Design review of an antibody Fv against the RcoM 1 LytTR-type domain

This site asks a binder to cover a patch of hydrophobic and aromatic side chains while accommodating both positive and negative charges on the surrounding strands and loops. The target is the HTH LytTR-type domain of RcoM 1, a heme-containing CO-sensing transcriptional regulator from Paraburkholderia xenovorans.

Target sequence: IPVYRKNRVILLDLKDIVRFQGDGHYTTIVTRDDRYLSNLSLADLELRLDSSIYLRVHRSHIVSLQYAVELVKLDESVNLVMDDAEQTQVPVSRSRTAQLKELLGV

Starting Fv: VH: EVQLVQSGAEVKKPGSSVKVSCKASGGFEDDAVISWVRQAPGQGLEWMGGIVVDFGKTNYAQKFQGRVTITADESTSTAYMELSSLRSEDTAVYYCARGPYRRGYGPESWGQGTLVTVSS VL: NFMLTQPHSVSESPGKTVTISCTRSSGRIGRATLYWYQQRPGSAPTTVIYRGTNRASGVPDRFSGSIDSSSNSASLTISGLKTEDEADYYCQSSQWSKDILVFGGGTKLTVL

The two are predicted to dock like this:
């Protein structure tokens, strides 16, 4: 995944990427040890990523299934704990919960 | 090493606004974050917000949401913090600080500070 | 948001060792996000420790940082205290997912 800058392109290895977080204008690419801002949208990234490895679980989140740690159950939804530096809890939309559970084997 | 130079002290009336500048000698590096931190007399450091210069991406402390605006101009290597609806409790030294967006998101170098006095 | 709690003041004699604690109220205290700053009276802060344990350039090796996950706290240790070490010390941490920074209340170090 390219991370564009003025005079260079940083090439991130897909296997190091834990998750992507969008805020409507920017995407933060989170690895285990670091993070990178990108102008690529989550929609653009979703089209480029292998859907057997990376799943869009929320309008603001794409996760690597390989770095999923724990599902935390809520009333009608779940949060997914990711294996990043902060062990971030990522919200999972109700429409994506069944697909996520199937891919995780739960 | 001279890194961040801030604009001079200001005296303001309640209800007005102040805009403090922060010039980075040598320009902004990729993914540079300029944070604004204030310190009231005899008090501790208080984070107000910051900007990722390359992207113009801002984030503000909840306490200042709606009153603070942080901007940056890459062509002049200068960041700005504007605080509106000033009150007497806004009297403080205002610091800019530079750090990376990556690897901890913490300030690593600091400006000299700008005293803003709000008096009736 | 979370809070960082520091003792209000500490004091010790020249040549001795002092430890300043910093406890995070919620969420894990992580090495990657923890910083220490020194502020002498009338001066801007300067960075002493970045990312938990790394000394900033020009900082003597008698300054050291540590993390204790079991107590969810960090410590700044200053050995061989000198009168020039008399200053206010602040810890600072962040939450990457929200791009927020939090400073501790500060600790006044007096060297007697």
């Amino acid at each position: 995944i390219p991370v564009y800058r003025k005079n260079r392109v940083i090439l991130l290895d897909l296997k190091d990427i834990v998750r992507f977080q969008g805020d409507g204008h920017y995407t933060t690419i989170v690895t285990r040890d670091d993070r990178y801002l990108s102008n690529l949208s989550l929609a653009d990234l979703e089209l480029r990523l292998d859907s057997s490895i990376y799943l869009r679980v929320h309008r603001s989140h794409i996760v690597s299934l390989q770095y999923a740690v724990e599902l935390v159950k809520l009333d009608e939804s779940v949060n997914l704990v990711m294996d990043d530096a902060e062990q971030t809890q990522v919200p999972v939309s109700r429409s994506r919960t069944a697909q996520l559970k199937e891919l995780l084997g739960v | 090493e001279v890194q961040l130079v801030q604009s001079g002290a200001e005296v303001k009336k309640p209800g007005s606004s102040v805009k403090v500048s922060c010039k980075a000698s040598g320009g902004f590096e990729d993914d540079a974050v300029i944070s604004w931190v204030r310190q009231a007399p005899g008090q501790g450091l208080e984070w107000m917000g910051g900007i990722v210069v390359d992207f113009g991406k801002t984030n503000y402390a909840q306490k200042f949401q709606g009153r603070v605006t942080i901007t940056a101009d890459e062509s002049t290597s200068t960041a700005y913090m504007e605080l509106s609806s000033l009150r007497s409790e806004d009297t403080a030294v205002y610091y800019c600080a530079r750090g990376p967006y990556r690897r901890g998101y913490g300030p690593e170098s600091w400006g000299q500070g700008t005293l803003v006095t709000v008096s009736s | 948001n979370f809070m960082l709690t520091q003792p209000h003041s500490v004091s010790e004699s020249p040549g001795k060792t002092v430890t300043i604690s910093c406890t995070r109220s919620s969420g894990r205290i992580g090495r990657a996000t923890l910083y220490w700053y020194q502020q002498r009276p009338g001066s801007a802060p300067t960075t002493v420790i970045y990312r938990g344990t790394n000394r900033a350039s020009g900082v003597p090796d008698r300054f050291s940082g540590s993390i204790d996950s079991s107590s969810n706290s960090a410590s700044l240790t200053i050995s061989g205290l000198k009168t020039e070490d008399e200053a206010d010390y602040y810890c600072q941490s962040s939450q990457w997912s929200k791009d927020i920074l939090v400073f501790g209340g500060g600790t006044k170090l007096t060297v007697l």

Residues are numbered sequentially along each chain, not by an antibody convention. All structures and binding outcomes here are computed, and none is measured. Each candidate is built on and compared with the best design so far, called the reference.

The first candidate carries heavy-chain F55→Y in CDR-H2. The phenylalanine lies against target R5, Y26, L37, S38 and N39, and its backbone hydrogen-bonds to Y26. Predicted binding after the mutation remains comparable. Tyrosine keeps most of that packing and adds hydrogen bonds to target R5 and the L37 backbone, perhaps offset by heavy-chain V52 and K57 losing touch with L37. Phenylalanine stays.

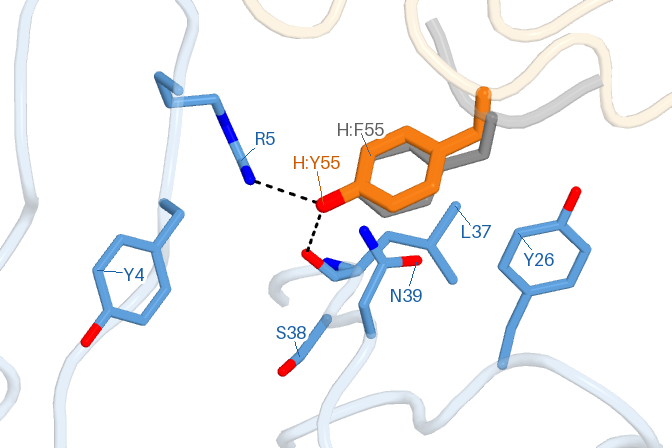
Heavy-chain F55→Y, with the old side chain gray, the new one orange, and target residues including R5, Y26 and L37 blue. Each close-up shows one of several predicted models, with close polar atoms joined by dashes; only those that persist from model to model count as bonds in the text.

Heavy-chain F55→L puts a branched aliphatic group in place of the same ring. Compared with the reference, this candidate shows a loss of predicted affinity. No reliable pose emerges, but the tolerance of tyrosine suggests that the surface around target Y26 and L37 prefers a broad aromatic partner.

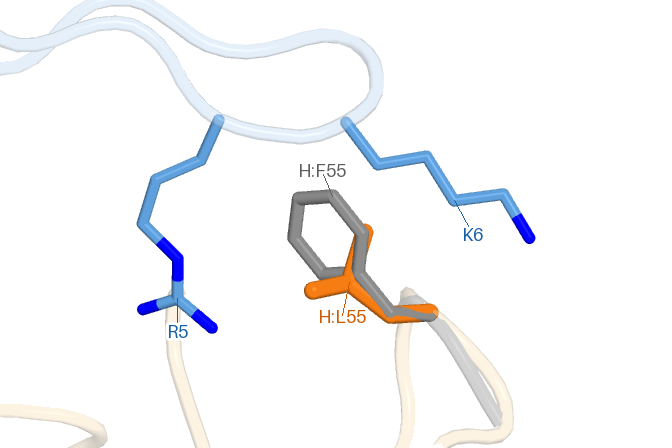
Heavy-chain F55→L near target R5 and K6, with the old binder laid onto the new pose.

In CDR-H3, heavy-chain R102→L replaces an arginine that rests on target D34 and Y36, forming a salt bridge with the first and a hydrogen bond with the second. The mutation compromises modelled affinity. The new pose is uncertain, though leucine's inability to make either polar interaction is a plausible cause.

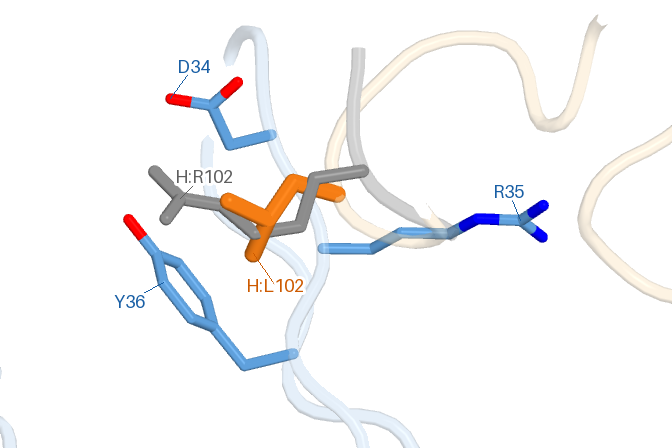
Heavy-chain R102→L beside target D34, R35 and Y36.

Heavy-chain A32→V enlarges a CDR-H1 residue that has no persistent contact with the target. If you make this mutation, predicted binding goes up, and the candidate becomes the reference. Valine makes no lasting contact either, so the interface does not explain the gain. An effect on loop shape is possible.

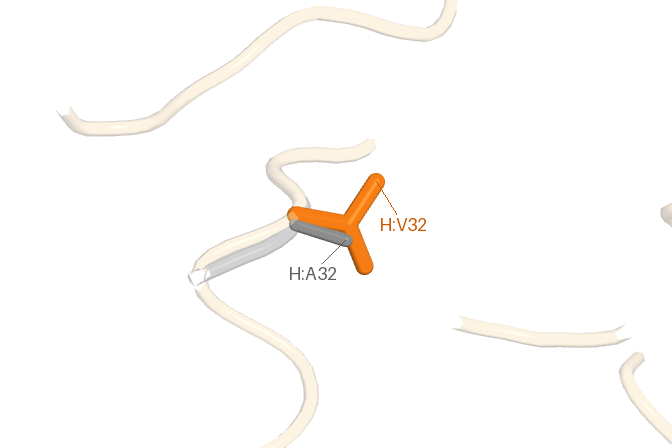
Heavy-chain A32→V, with no target residue close enough to be drawn.

Heavy-chain Y101→E changes a CDR-H3 tyrosine that hydrogen-bonds to target T28, lies across R35 and L37, and bonds to R35 through its own backbone. Computed affinity decreases sharply relative to the reference. The complex cannot be placed with confidence; a charged carboxylate is probably a poor substitute for a ring covering nonpolar surface.

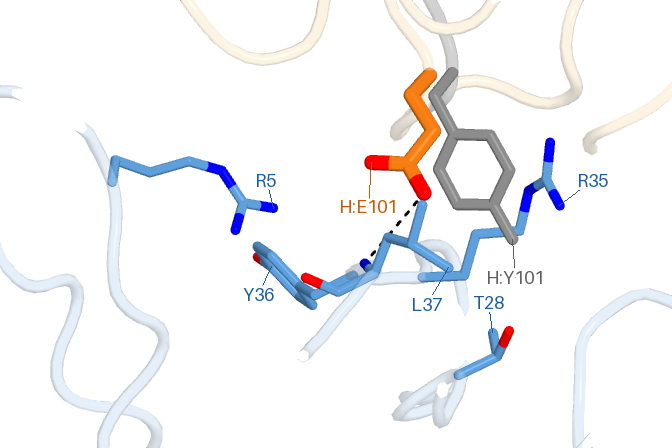
Heavy-chain Y101→E among target T28, R35, Y36 and L37.

Heavy-chain Y101→F removes only that tyrosine's hydroxyl, its link to target T28. The mutation is expected to leave the strength of the complex about unchanged. Phenylalanine sits against target T28, R35, Y36 and L37 and keeps the backbone hydrogen bond, suggesting that the ring matters more than the hydroxyl. The reference retains tyrosine.

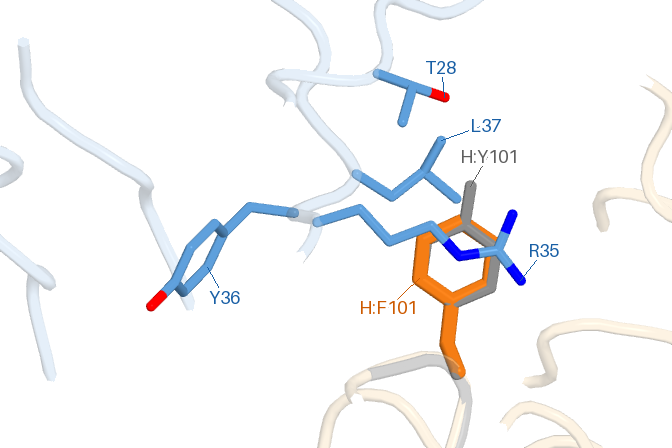
Heavy-chain Y101→F with target T28, R35, Y36 and L37.

Light-chain S97→D alters a CDR-L3 serine whose backbone hydrogen-bonds to target Q21 and E86. Predicted binding deteriorates slightly. The bond to Q21 survives, but the one to E86 is lost and the new carboxylate sits near that glutamate, where mild repulsion may contribute.

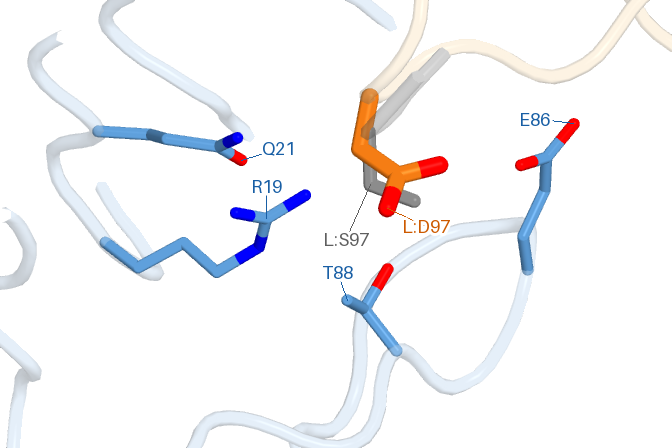
Light-chain S97→D near target R19, Q21, E86 and T88.

In the same loop, light-chain Q95→D replaces a glutamine that only grazes target E86. Against the reference, this candidate shows no real change in computed affinity and is not carried forward. This aspartate also lies near the negative charge of E86. Light-chain T33 gains contact with target E86 while light-chain W96 loses target D33, and the effects may roughly cancel.

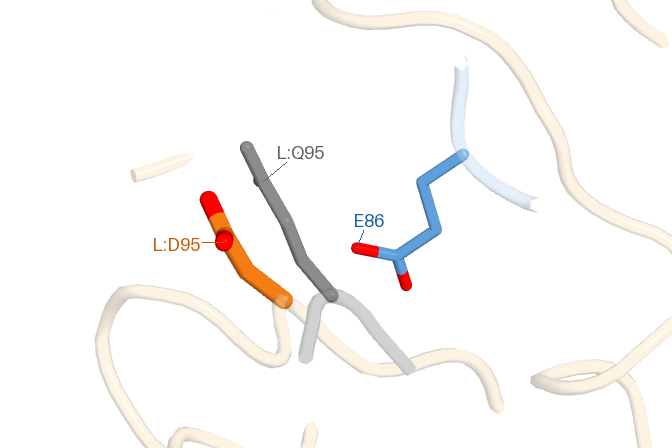
Light-chain Q95→D beside target E86.

Heavy-chain R103→Y replaces a CDR-H3 arginine that holds target D34 through a salt bridge and a backbone hydrogen bond. The mutation lowers predicted affinity. Tyrosine hardly reaches D34, heavy-chain R102 stops packing there, and heavy-chain Y105 comes away from target R35. The bulky ring may be unsettling its neighbors in the loop.

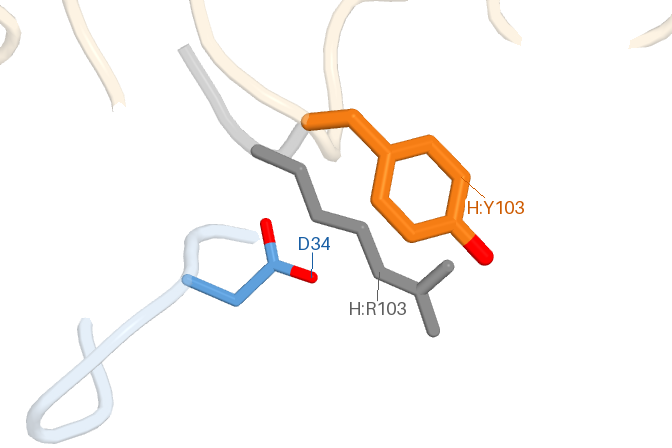
Heavy-chain R103→Y beside target D34.

Heavy-chain R103→H exchanges the same arginine, with its two links to target D34, for a smaller ring. With this mutation, modelled binding goes up, and histidine joins heavy-chain V32 in the reference. Like tyrosine it only brushes D34, so the salt bridge appears dispensable. Heavy-chain R102 trades its own salt bridge and its bond to target Y36 for a backbone-to-backbone hydrogen bond with target R35, and heavy-chain Y101 gains contact with target Y36. Histidine may let the loop settle better along the strand.

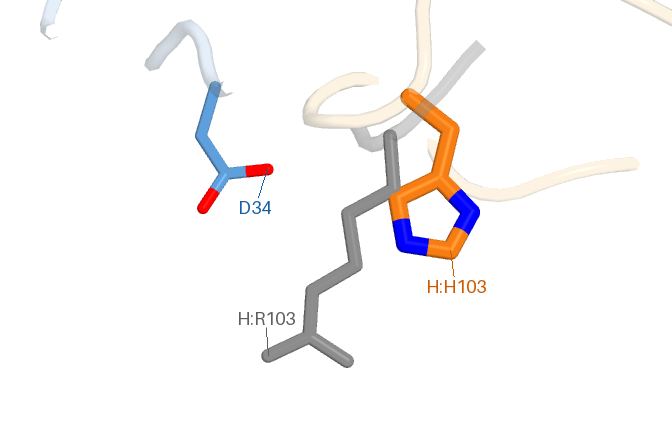
Heavy-chain R103→H beside target D34.

Heavy-chain Y105→W enlarges a CDR-H3 ring that leans on target R35. Predicted affinity increases relative to the reference, and the mutation is carried forward. Tryptophan itself scarcely meets R35, so direct contact does not explain the result. Light-chain A32 now touches target D33, and light-chain R31 no longer sits near the like charge of target R32. A small repositioning of the light chain may be responsible, although its contacts with target E70 and A85 are lost.

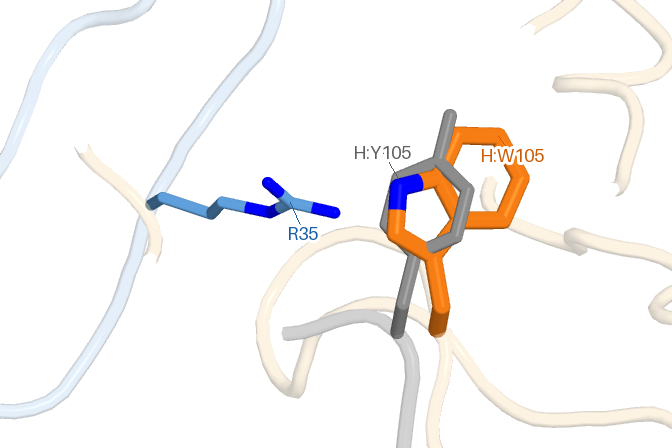
Heavy-chain Y105→W next to target R35.

Heavy-chain Y101→V shortens the residue that now covers target R35, Y36 and L37 and hydrogen-bonds to T28 and R35. It is expected to weaken the complex greatly. Valine makes only glancing contact with target R35, which also loses its salt bridge to light-chain D99. Taken with glutamate and phenylalanine, this suggests that the position needs an aromatic ring's reach as well as its hydrophobicity.

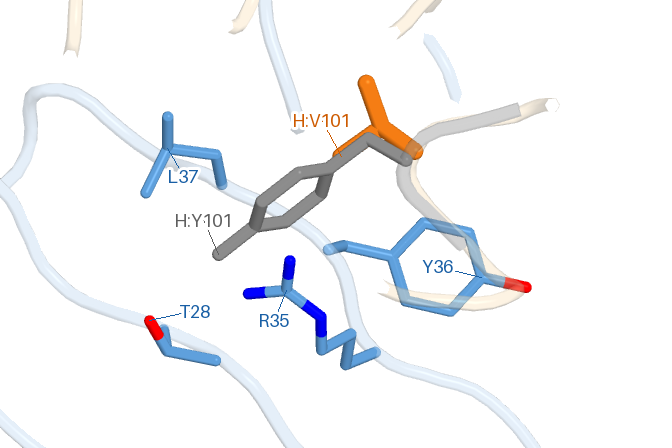
Heavy-chain Y101→V with target T28, R35, Y36 and L37.

Heavy-chain D54→E lengthens a CDR-H2 acid at the fringe of target R5 and K6. Computed binding remains comparable, and aspartate stays. Glutamate reaches R5 and hydrogen-bonds to the K6 backbone, but heavy-chain R102 comes near the positive charge of target R8, possibly offsetting the added contacts.

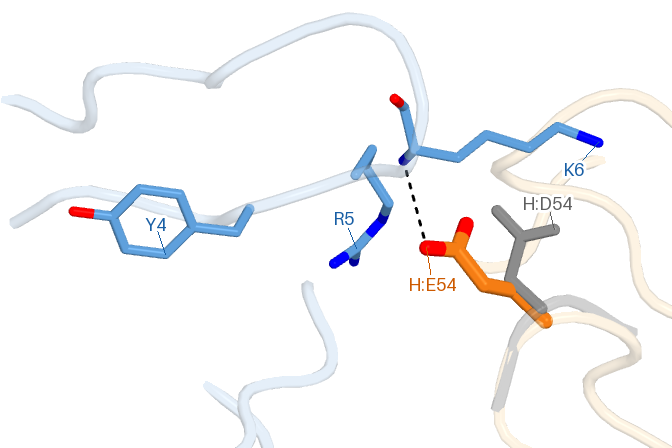
Heavy-chain D54→E near target Y4, R5 and K6.

Light-chain R51→H changes a CDR-L2 arginine that hydrogen-bonds to the backbone of target D33 and forms a salt bridge with D34. Compared with the reference, the candidate shows a loss of modelled affinity. Histidine only skims the two aspartates, probably because it is shorter and mostly uncharged.

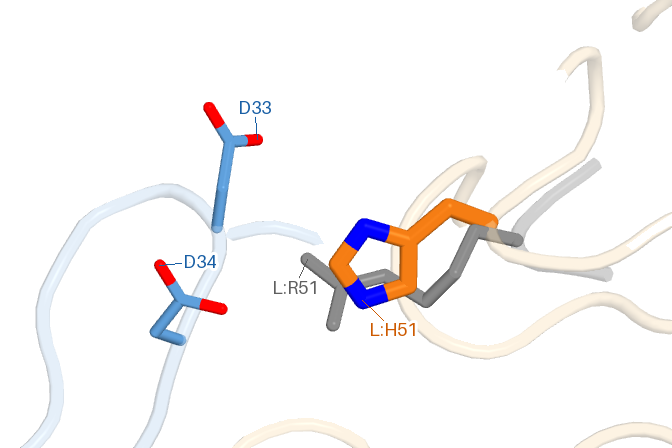
Light-chain R51→H beside target D33 and D34.

Heavy-chain R102→F replaces an arginine that now rests against target D34 and pairs its backbone with that of target R35. The mutation severely compromises predicted affinity. Phenylalanine lies against R35 but keeps neither interaction. Since leucine also fares poorly, this position seems to favor a flexible, charged side chain over a hydrophobic one, even without a persistent salt bridge.

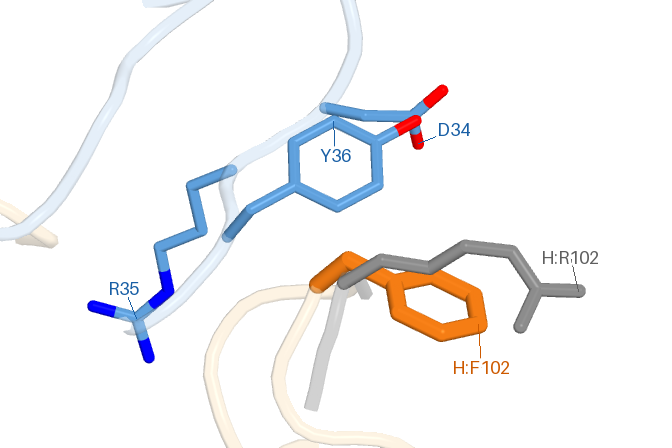
Heavy-chain R102→F with target D34, R35 and Y36.

Light-chain S97→D returns on the current reference, where the serine's backbone bonds only to target Q21. If you make the mutation here, predicted binding stays put, and serine is retained. Aspartate keeps that bond, again approaches target E86, and now touches T88. That contact, or having no bond to E86 to lose, may explain why the earlier slight penalty is absent.

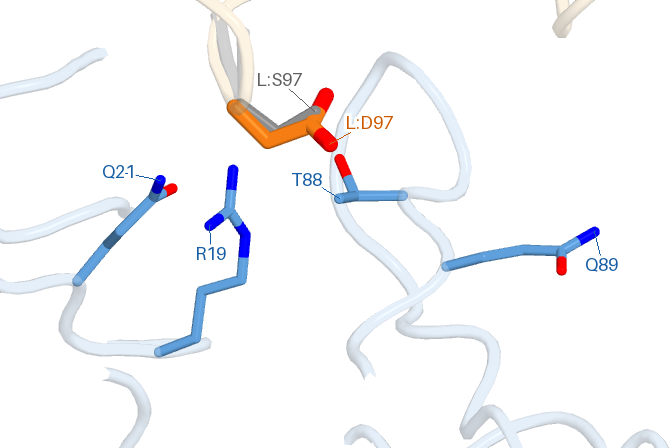
Light-chain S97→D near target R19, Q21, T88 and Q89.

Heavy-chain D31→E extends a CDR-H1 aspartate that is now in marginal contact with target R5 and R8. Modelled affinity decreases relative to the reference. Glutamate gains a salt bridge with R5 and a hydrogen bond to the target L37 backbone. However, heavy-chain F55 loses contact with R5, and heavy-chain D30 and E74 lose their respective salt bridges to target R8 and K6. The new interactions apparently cost more than they return.

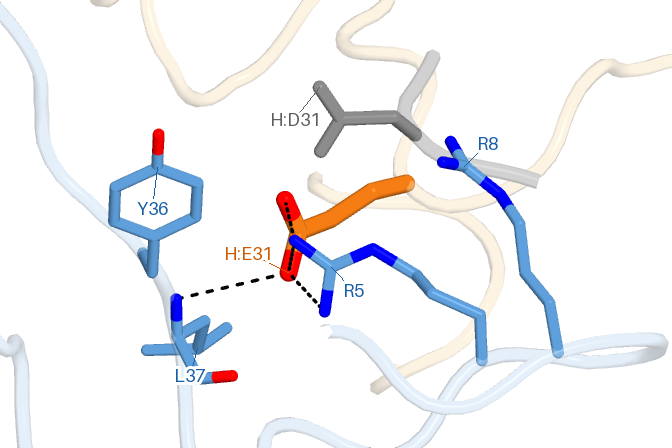
Heavy-chain D31→E among target R5, R8, Y36 and L37.

Light-chain W96→N removes a CDR-L3 ring spread over target V30, D33, D34, R35 and E86, at a position whose backbone bonds to E86. The complex is expected to be about as strong as before, and tryptophan stays. Asparagine touches R35 and bonds through its backbone to R35 and E86, while light-chain S97 gains hydrogen bonds to target E86. These polar contacts may compensate for the lost packing.

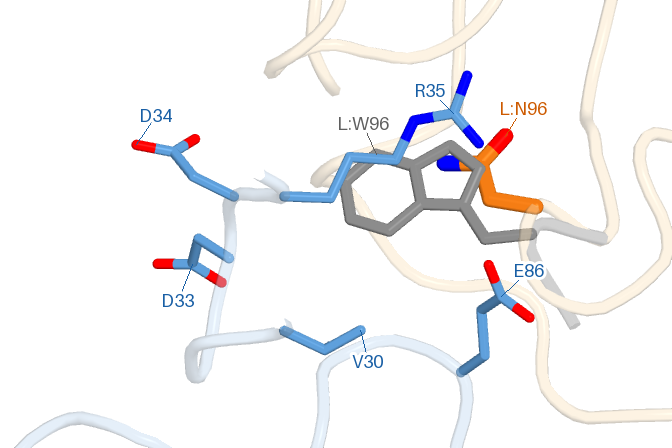
Light-chain W96→N with target V30, D33, D34, R35 and E86.

Light-chain R51→S puts a small polar residue in place of the arginine that engages target D34 and the D33 backbone. Predicted binding deteriorates. Serine has no stable contact with the target, and a restored salt bridge from heavy-chain R102 to target D34 does not make up the difference. As with histidine, the loss of length and charge is the likely cause.

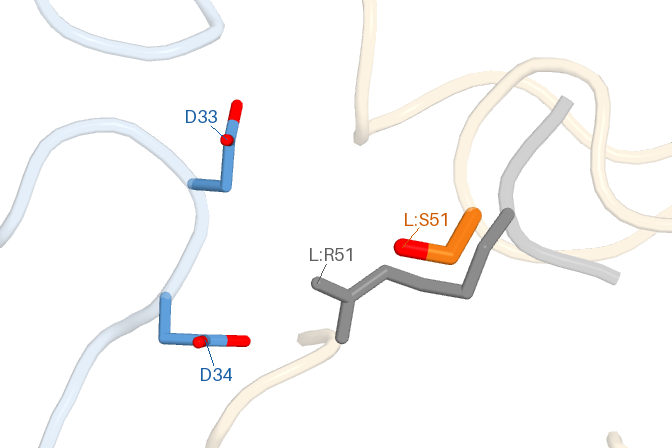
Light-chain R51→S beside target D33 and D34.

The best design overall carries heavy-chain A32→V + R103→H + Y105→W, with the light chain unchanged. Its predicted binding is far better than that of the starting Fv, and its interface is modelled with confidence.

Final Fv: VH: EVQLVQSGAEVKKPGSSVKVSCKASGGFEDDVVISWVRQAPGQGLEWMGGIVVDFGKTNYAQKFQGRVTITADESTSTAYMELSSLRSEDTAVYYCARGPYRHGWGPESWGQGTLVTVSS VL: NFMLTQPHSVSESPGKTVTISCTRSSGRIGRATLYWYQQRPGSAPTTVIYRGTNRASGVPDRFSGSIDSSSNSASLTISGLKTEDEADYYCQSSQWSKDILVFGGGTKLTVL

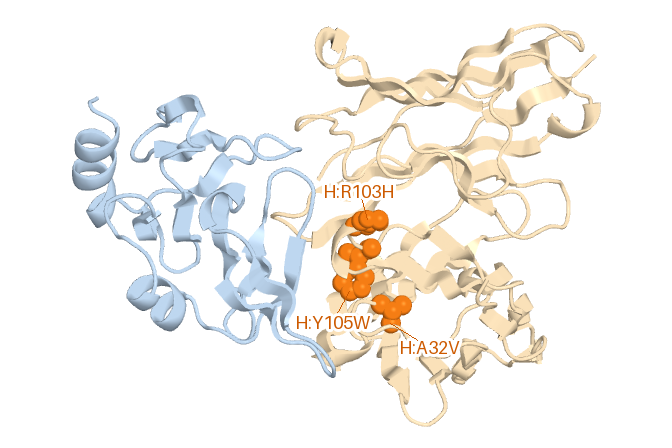
The whole final complex, with the target pale blue, the binder pale orange, and side chains that differ from the start as orange spheres.

The predictions favor aromatic rings at heavy-chain 55, over target Y26 and L37, and at heavy-chain 101, over target R35 to L37. Phenylalanine or tyrosine serves at either. They also favor arginine at heavy-chain 102 and light-chain 51, facing the acidic loop around target D34. Around these, the modelled interface pairs heavy-chain D30, K57 and E74 with target R8, D23 and K6, and light-chain R31 and D99 with target D33 and R35, although no candidate mutates those binder positions. Light-chain 96 accepts either tryptophan or asparagine.

The predicted gains come from residues with little direct contact: valine at heavy-chain 32, histidine at 103 and tryptophan at 105, which may help position the residues that carry the interface. The choices to avoid are leucine at heavy-chain 55, valine or glutamate at 101, hydrophobic residues at 102, tyrosine at 103, and shorter residues at light-chain 51. Added acids near target E86 bring no predicted benefit, and an extra salt bridge, such as the one from glutamate at heavy-chain 31, can be a poor trade when neighboring contacts give way.